# Design review: a nanobody against a Saccharibacillus metallo-endopeptidase

The target was an ImmA/IrrE family metallo-endopeptidase from Saccharibacillus.

Target sequence: MNRILIERTINDVLTRSNSQIEVVLEHLFPGKRLIGGKYNLDENRITLYLGVLEQQCKLLFDSLEPFEEYVRVVLAHELGHAHDPELDYLSERLVNIRGKLSRTRVSLRLEENAWRYADDLLRRENPAIFDTIMGYSLSGYYELLPEYAHYAESAATTA

Starting nanobody, numbered sequentially along the chain: QVQLVESGGGMVQPGGSLRLSCAASGFRIRVFLMSWVRRAPGKGPEWVSSILVAPGNELYADSVKGRFTISRDNAKNTLYLQMNSLKPEDTALYYCAKSDLFNLGDPDDWGQGTQVTVSS

The predicted pose of the binder on its target:
Amino acid sequence: MNRILIERTINDVLTRSNSQIEVVLEHLFPGKRLIGGKYNLDENRITLYLGVLEQQCKLLFDSLEPFEEYVRVVLAHELGHAHDPELDYLSERLVNIRGKLSRTRVSLRLEENAWRYADDLLRRENPAIFDTIMGYSLSGYYELLPEYAHYAESAATTA
Amino acid sequence: QVQLVESGGGMVQPGGSLRLSCAASGFRIRVFLMSWVRRAPGKGPEWVSSILVAPGNELYADSVKGRFTISRDNAKNTLYLQMNSLKPEDTALYYCAKSDLFNLGDPDDWGQGTQVTVSS
């Protein structure tokens, strides 16, 4: 993928967010776990793993055609974590919670907060791509949590 | 209770084939990224293949591309790995994993693994 185009995309999103968060680009090759982006709270830094992001884009869309927009959406989501006023509190809870359902509930709240920020930031100029990415990000949480049984039941009937 | 149970491993000669299965319970595989990961003696985990089950799109590590095929049966809630043209370097403990697509990609759930040994 064109590195210059991706760096321009990153700078555009950072400008929209009015953020001075450091964004680091790395490459991971096949044989590593699929980690596309990460926000490090202690260092106030986002790392984007471009090789993994390409793999994720291929998994979601069977194409790299939407890759620039994919990177834009992932970065906006990670910025959502960086700007989440609940991040410190919820992250501390995750360290101490041992029950699987309770951990999933806290993780869902973190993800919903991040997606709300990303939605506000990007204004959904590409709603089909944005909704696809967000939908796959959240659907696993809905599958595992009993309070979302109606929502998970609806997802099952669409296949 | 999320559970993943791998089976189908064994000893096979180079050039042989094996089919691994991963029976999942406590969740439907169709809403997750499902993966095969292997751990060879003295090495850390190595990603082998993933499928995003709902659209059915697949990815493979370069070392197995063209030889291995990931697949699933949603009705049986089971993930498969067809391994053909096996090589000694494919010898490893093979794990089935469930993971999130976007967040820190450490699988939340792993099976106990099934051993594949390729030797003459």
């Amino acid at each position: 993928m064109n590195r210059i185009l991706i760096e321009r995309t990153i700078n555009d999103v950072l400008t929209r967010s009015n953020s001075q968060i450091e964004v680091v680009l790395e490459h991971l090759f096949p044989g590593k776990r699929l980690i596309g982006g990460k926000y490090n709270l202690d260092e106030n830094r986002i790392t984007l793993y471009l090789g993994v992001l390409e793999q994720q884009c291929k998994l979601l869309f069977d194409s790299l055609e939407p890759f620039e927009e994919y990177v834009r959406v992932v970065l906006a989501h990670e910025l959502g974590h960086a700007h989440d006023p609940e991040l410190d509190y919820l992250s501390e809870r995750l360290v101490n919670i041992r029950g699987k359902l309770s951990r999933t509930r806290v993780s869902l709240r973190l993800e919903e907060n991040a997606w709300r920020y990303a939605d506000d930031l990007l204004r959904r100029e590409n709603p089909a791509i944005f909704d696809t990415i967000m939908g796959y990000s959240l659907s696993g949480y809905y599958e595992l949590l009993p309070e979302y049984a109606h929502y998970a039941e609806s997802a099952a009937t669409t296949a | 209770q999320v559970q993943l149970v791998e089976s189908g491993g064994g000893m096979v000669q180079p050039g042989g084939s094996l089919r691994l299965s991963c029976a999942a319970s406590g969740f439907r595989i169709r809403v997750f990224l499902m993966s095969w990961v292997r751990r060879a003696p003295g090495k850390g985990p190595e990603w082998v293949s993933s499928i995003l089950v709902a659209p059915g799109n697949e990815l493979y590590a370069d070392s197995v591309k063209g030889r291995f095929t990931i697949s699933r049966d949603n009705a049986k809630n089971t993930l498969y790995l067809q391994m053909n043209s096996l090589k000694p370097e494919d010898t490893a403990l093979y794990y089935c994993a469930k993971s999130d697509l976007f967040n820190l990609g450490d699988p939340d759930d792993w099976g106990q693994g099934t051993q594949v040994t390729v030797s003459s």

All structures and binding outcomes here were computed, and none was measured.

## 1. D100H and F102L

The binder with D100H and F102L in CDR3 was predicted to bind more avidly than the start and became the incumbent. Asp100 had only grazed target Tyr141, whereas His100 rested against target Gly140 and Tyr141, perhaps because a ring suited that surface. Leu102 kept target Ser137 but traded target Tyr70, Val74 and Ile133 for Trp115. Neither change was tested alone.

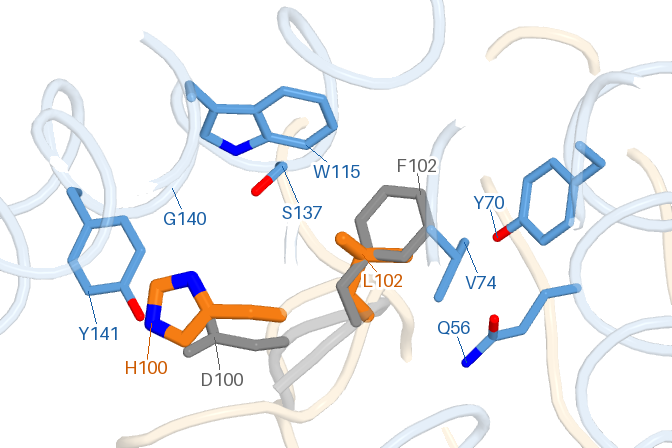
D100H and F102L near target Trp115, Ser137 and Tyr141, with old side chains gray, new ones orange and target residues blue. These views use one predicted model apiece and draw its polar contacts as dashes; a bond that most other predictions lack is treated as absent in the text.

## 2. R28D

Predicted binding under R28D in CDR1 was preserved, and the incumbent stayed. Asp28 lost the arginine's salt bridge and packing with target Glu143 but kept the backbone hydrogen bond, suggesting that the charge pair contributed little.

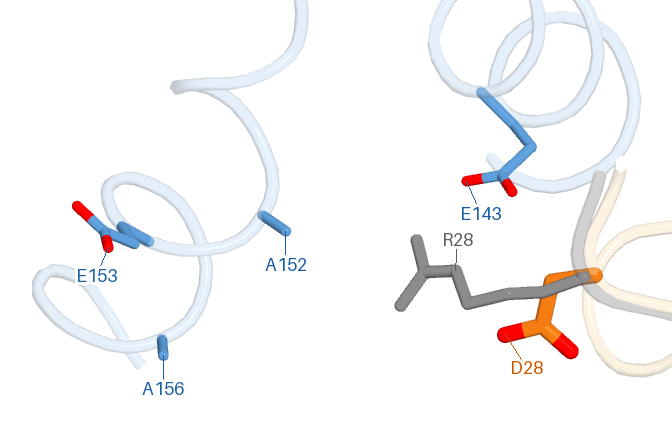
R28D beside target Glu143, Ala152 and Glu153.

## 3. I51A and P55L

With I51A and P55L in CDR2, modelled association was on par with the incumbent, and neither change was kept. Binder position 51 lay at the fringe of target Leu59 either way. Leu55 packed against target Leu60 and Tyr136, which proline had only brushed, without a net benefit for the pair.

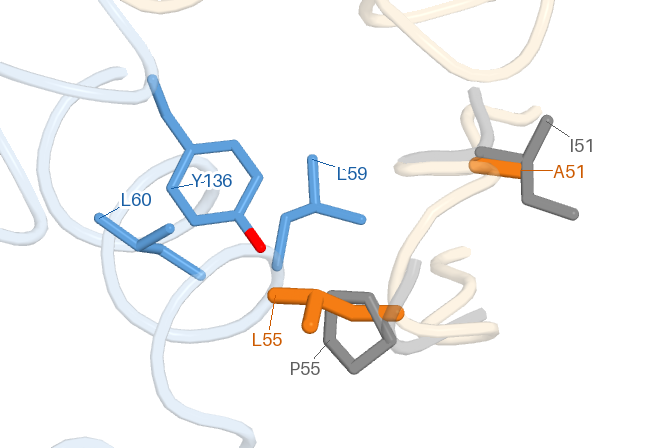
I51A and P55L with target Leu59, Leu60 and Tyr136.

## 4. R28N and D106V

The candidate with R28N and D106V was expected to bind far less avidly than the incumbent and was dropped. Asn28 kept only the backbone hydrogen bond to target Glu143, as the tolerated Asp28 had. Suspicion therefore fell on CDR3, where Val106 exchanged the aspartate's hydrogen bond to target Ser107 for nonpolar contact with target Tyr141.

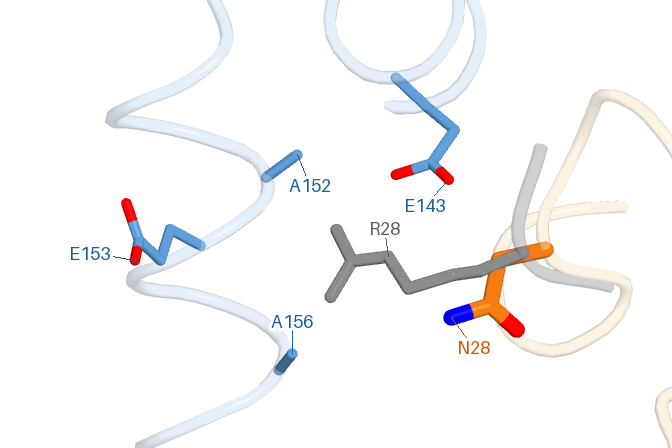
R28N near target Glu143, Ala152 and Glu153.

## 5. H100R and L102A

Computed binding under H100R and L102A was severely impaired, so the incumbent stood. Arg100 retained target Tyr141 but lost Gly140, while Ala102 lost target Trp115 and scarcely reached Ser137. Thinner CDR3 packing was a plausible cause, although the added charge could also have mattered.

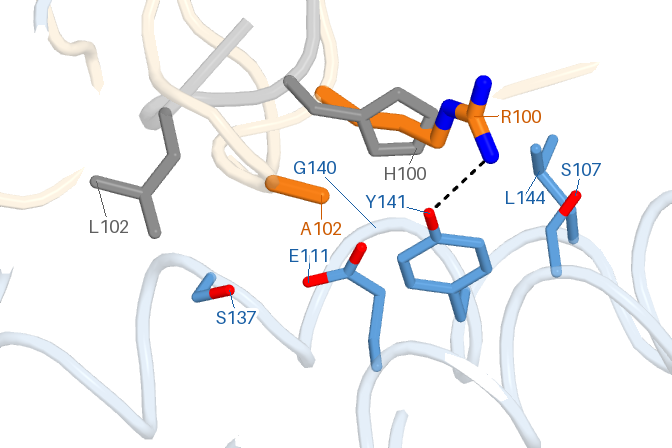
H100R and L102A near target Ser137, Gly140 and Tyr141, with the old binder laid onto the new pose.

## 6. R30L and F32Q

For the binder carrying R30L and F32Q in CDR1, predicted association was strongly disfavored relative to the incumbent, which remained. Position 30 gave up only a marginal contact with target Ala156. Phe32, however, had covered target Gly140, Glu143 and Leu144, and the polar glutamine hardly engaged that helix. Losing the ring was the likelier cause.

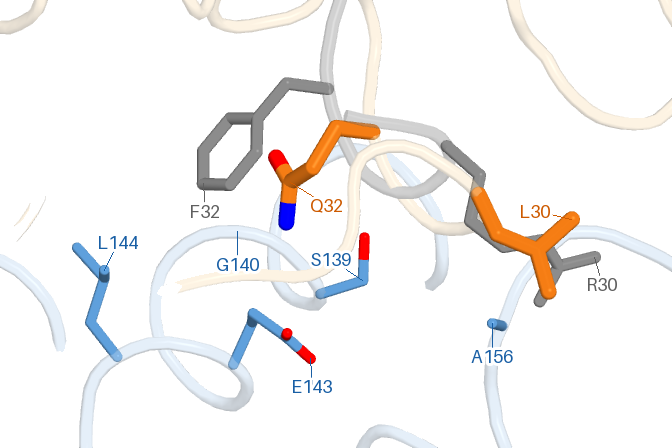
R30L and F32Q with target Gly140, Glu143, Leu144 and Ala156.

## 7. A54V

The binder with A54V in CDR2 was expected to bind about as avidly as the incumbent and was not retained. Ala54 had skimmed target Tyr136. Val54 made a backbone hydrogen bond to it and touched target Ala159, but binder Lys98 lost target Leu144, possibly offsetting those gains.

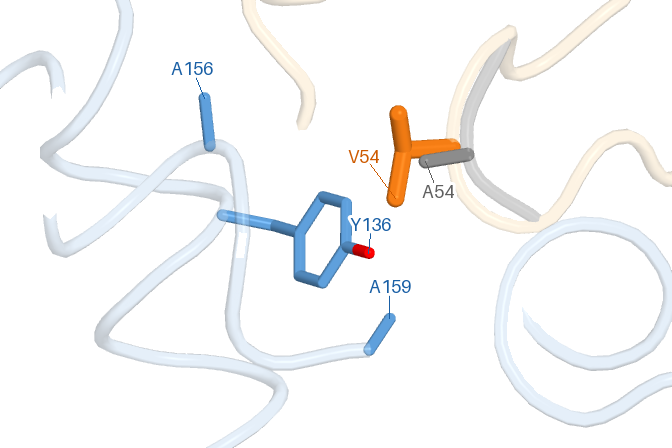
A54V beside target Tyr136, Ala156 and Ala159.

## 8. E58F

Modelled binding under E58F in CDR2 was preserved, leaving the incumbent in place. Glutamate and phenylalanine both made only glancing contact with target Leu59, which probably explained why such different side chains were tolerated.

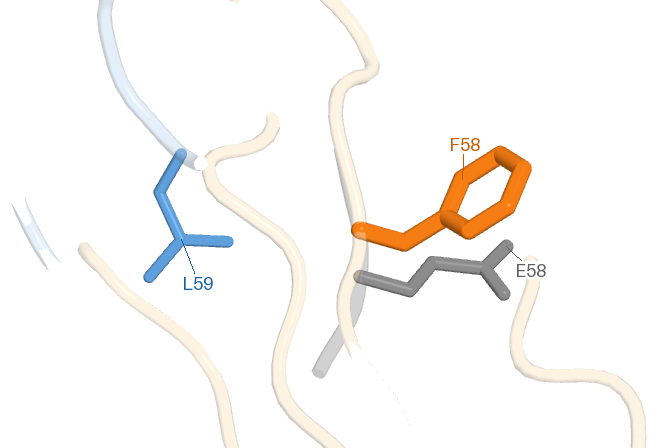
E58F next to target Leu59.

## 9. V31Y

With V31Y in CDR1, predicted association was favored over the incumbent, and this candidate replaced it. Tyr31 kept the valine's contacts with target Ser139 and Glu143 and extended to target Ala152, Glu153 and Ala156. The longer aromatic side chain appeared to bridge two stretches of the target, outweighing contacts lost at binder Pro45 and Lys98.

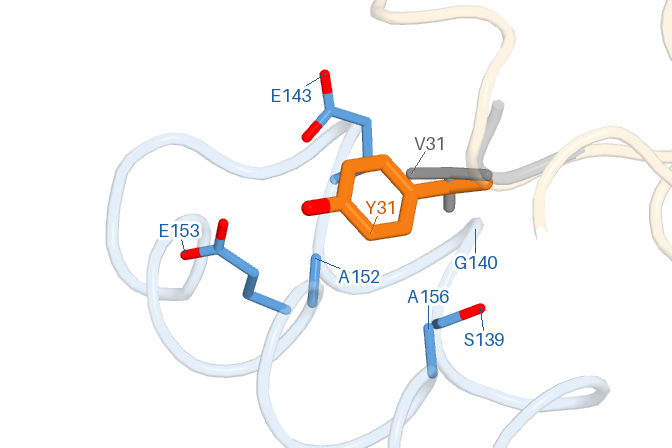
V31Y among target Ser139, Glu143, Ala152, Glu153 and Ala156.

## 10. F32W and H100N

The binder with F32W and H100N was predicted to bind less avidly than the incumbent and was set aside. Trp32 still covered target Gly140 and Leu144, but a hydrogen bond replaced the packing against Glu143. Asn100 left target Gly140 and Tyr141 for Ser137, bonding to its backbone. The new hydrogen bonds apparently did not repay the lost packing, though either change could have been responsible.

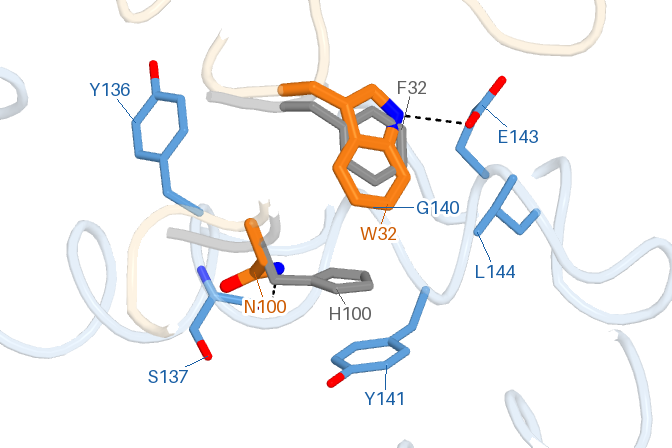
F32W and H100N with target Ser137, Gly140, Tyr141 and Glu143.

## 11. L33V and P55L

Computed binding under L33V and P55L was improved, making this candidate the incumbent. In CDR1, the shorter Val33 kept target Leu59 and released Leu34. Leu55 added target Leu60 to the proline's contact with Tyr136, and binder Ser50 reached target Leu59. A closer fit to this hydrophobic patch was plausible, but P55L had brought no gain alongside I51A, so it could not take sole credit.

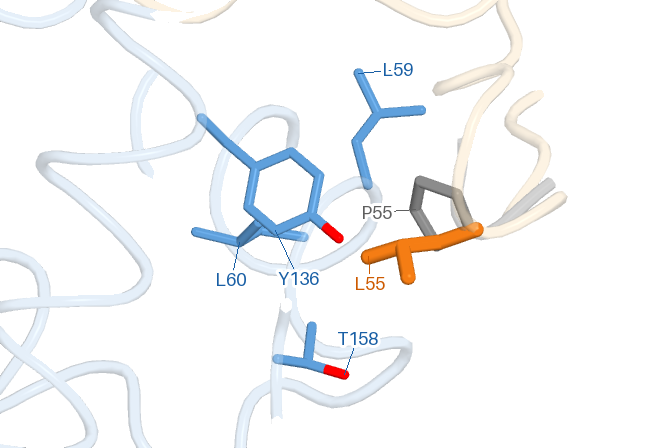
P55L against target Leu59, Leu60 and Tyr136.

## 12. L104D

For the binder carrying L104D in CDR3, modelled association was on par with the incumbent, which was kept. Leu104 had packed against target Leu34 and Gln56 and shared a backbone hydrogen bond with Leu34, whereas Asp104 merely grazed target Ile35. The contacts did not explain why this cost so little.

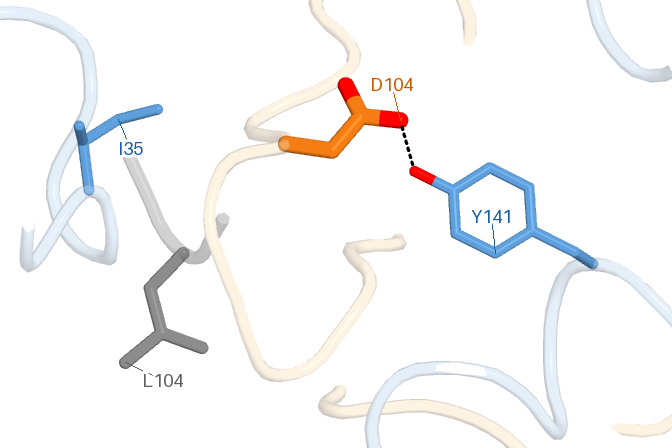
L104D near target Ile35 and Tyr141, with the old binder superimposed on the new pose.

## 13. F27H

The candidate with F27H in CDR1 was expected to bind about as avidly as the incumbent and was not adopted. His27 settled against target Glu143 and Leu144, which phenylalanine had scarcely reached. The salt bridge to target Lys100 passed from binder Asp109 to Asp108, suggesting a rearrangement with little net effect.

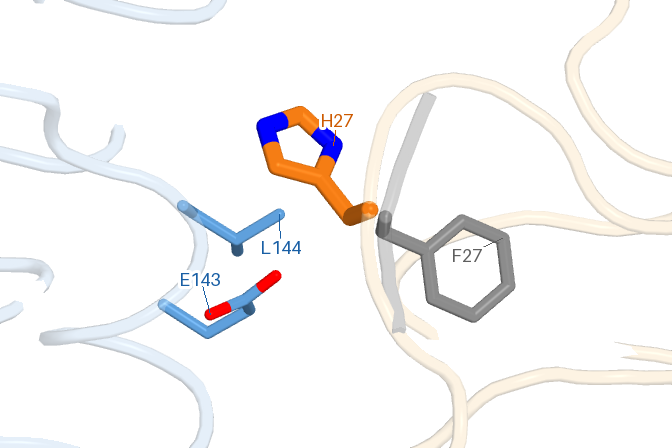
F27H beside target Glu143 and Leu144.

## 14. L52T

Predicted binding under L52T in CDR2 was greatly impaired, and the change was rejected. Leu52 had spanned target Leu59, Leu60 and Tyr136. Thr52 gained a hydrogen bond to the backbone of target Leu59 but lost Leu60, and binder Val33 also lost target Leu59. The site seemed to need nonpolar bulk, for which new hydrogen bonds here and at binder Tyr31 and Phe32 were no substitute.

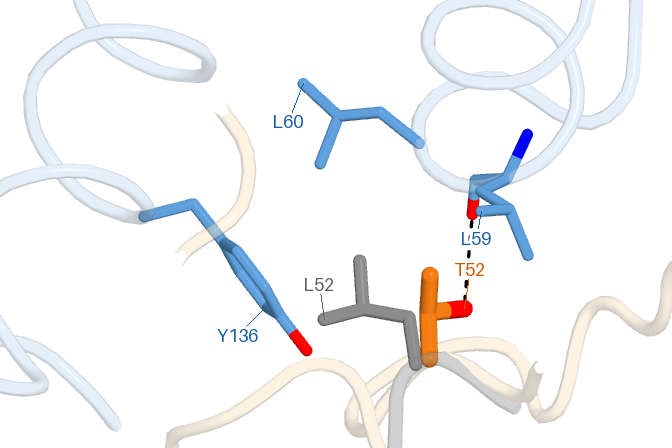
L52T among target Leu59, Leu60 and Tyr136.

## 15. L55R

With L55R, computed association was level with the incumbent, so leucine stayed. Arg55 still lay against target Tyr136 and replaced packing on target Leu60 with a hydrogen bond to its backbone. Arginine's long aliphatic stem may have stood in for leucine.

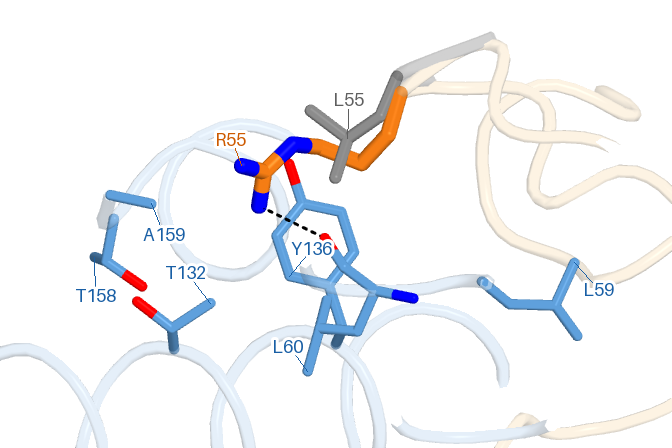
L55R near target Leu60, Thr132 and Tyr136.

## 16. G105D

The binder with G105D in CDR3 was predicted to bind about as avidly as the incumbent and was not carried forward. Asp105 lost the glycine's backbone hydrogen bond with target Leu34 and leaned on target Arg33 instead, apparently an even exchange.

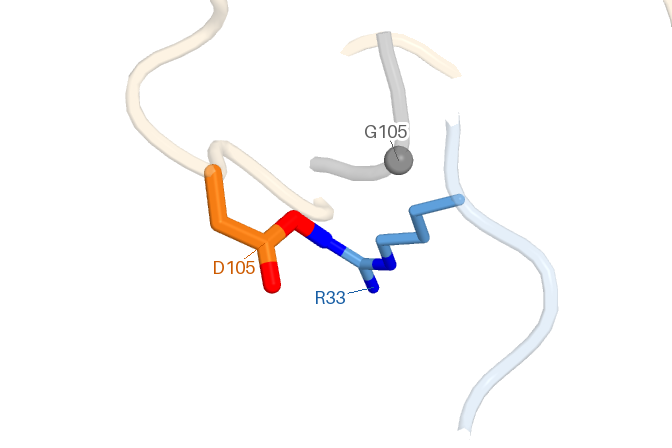
G105D beside target Arg33, with the old binder overlaid on the new pose.

## The final design and what the target wants

Candidate 11 was the best overall, carrying V31Y, L33V, P55L, D100H and F102L. It was predicted to bind far better than the start, with a confidently modelled interface.

Final sequence: QVQLVESGGGMVQPGGSLRLSCAASGFRIRYFVMSWVRRAPGKGPEWVSSILVALGNELYADSVKGRFTISRDNAKNTLYLQMNSLKPEDTALYYCAKSHLLNLGDPDDWGQGTQVTVSS

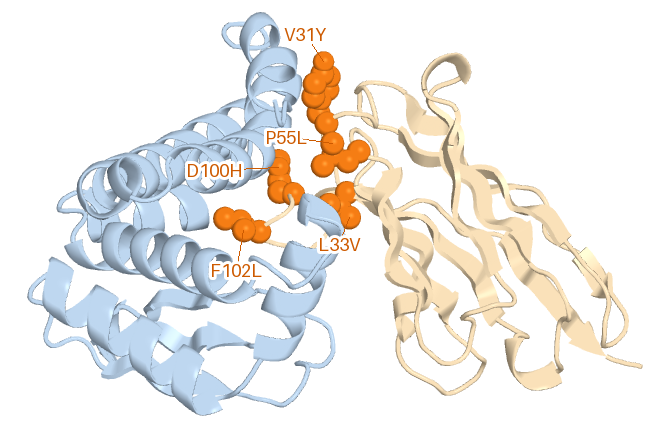
The final complex, with the target pale blue, the binder pale orange and side chains that differ from the start as orange spheres.

Along target Ser139 to Leu144, the predictions favored rings: binder Tyr31, Phe32 and His100, with Leu102 nearby on target Ser137. Only Tyr31, which also reached toward target Ala152 and Ala156, had its benefit isolated. On the patch formed by target Leu59, Leu60 and Tyr136, they favored nonpolar bulk at binder Leu52, accompanied by Val33 and Leu55, although position 55 also accepted arginine. Less directly, they supported keeping binder Asp106, which formed a salt bridge with target Arg33 in the final model.

The predictions argued against a small polar residue at binder position 52, and against the pairs R28N with D106V, H100R with L102A, R30L with F32Q, and F32W with H100N. Binder positions 27, 28, 54, 58, 104 and 105 each tolerated a single change without gain. Overall, the models favored preserving and extending packing on the two main patches over trading it for hydrogen bonds.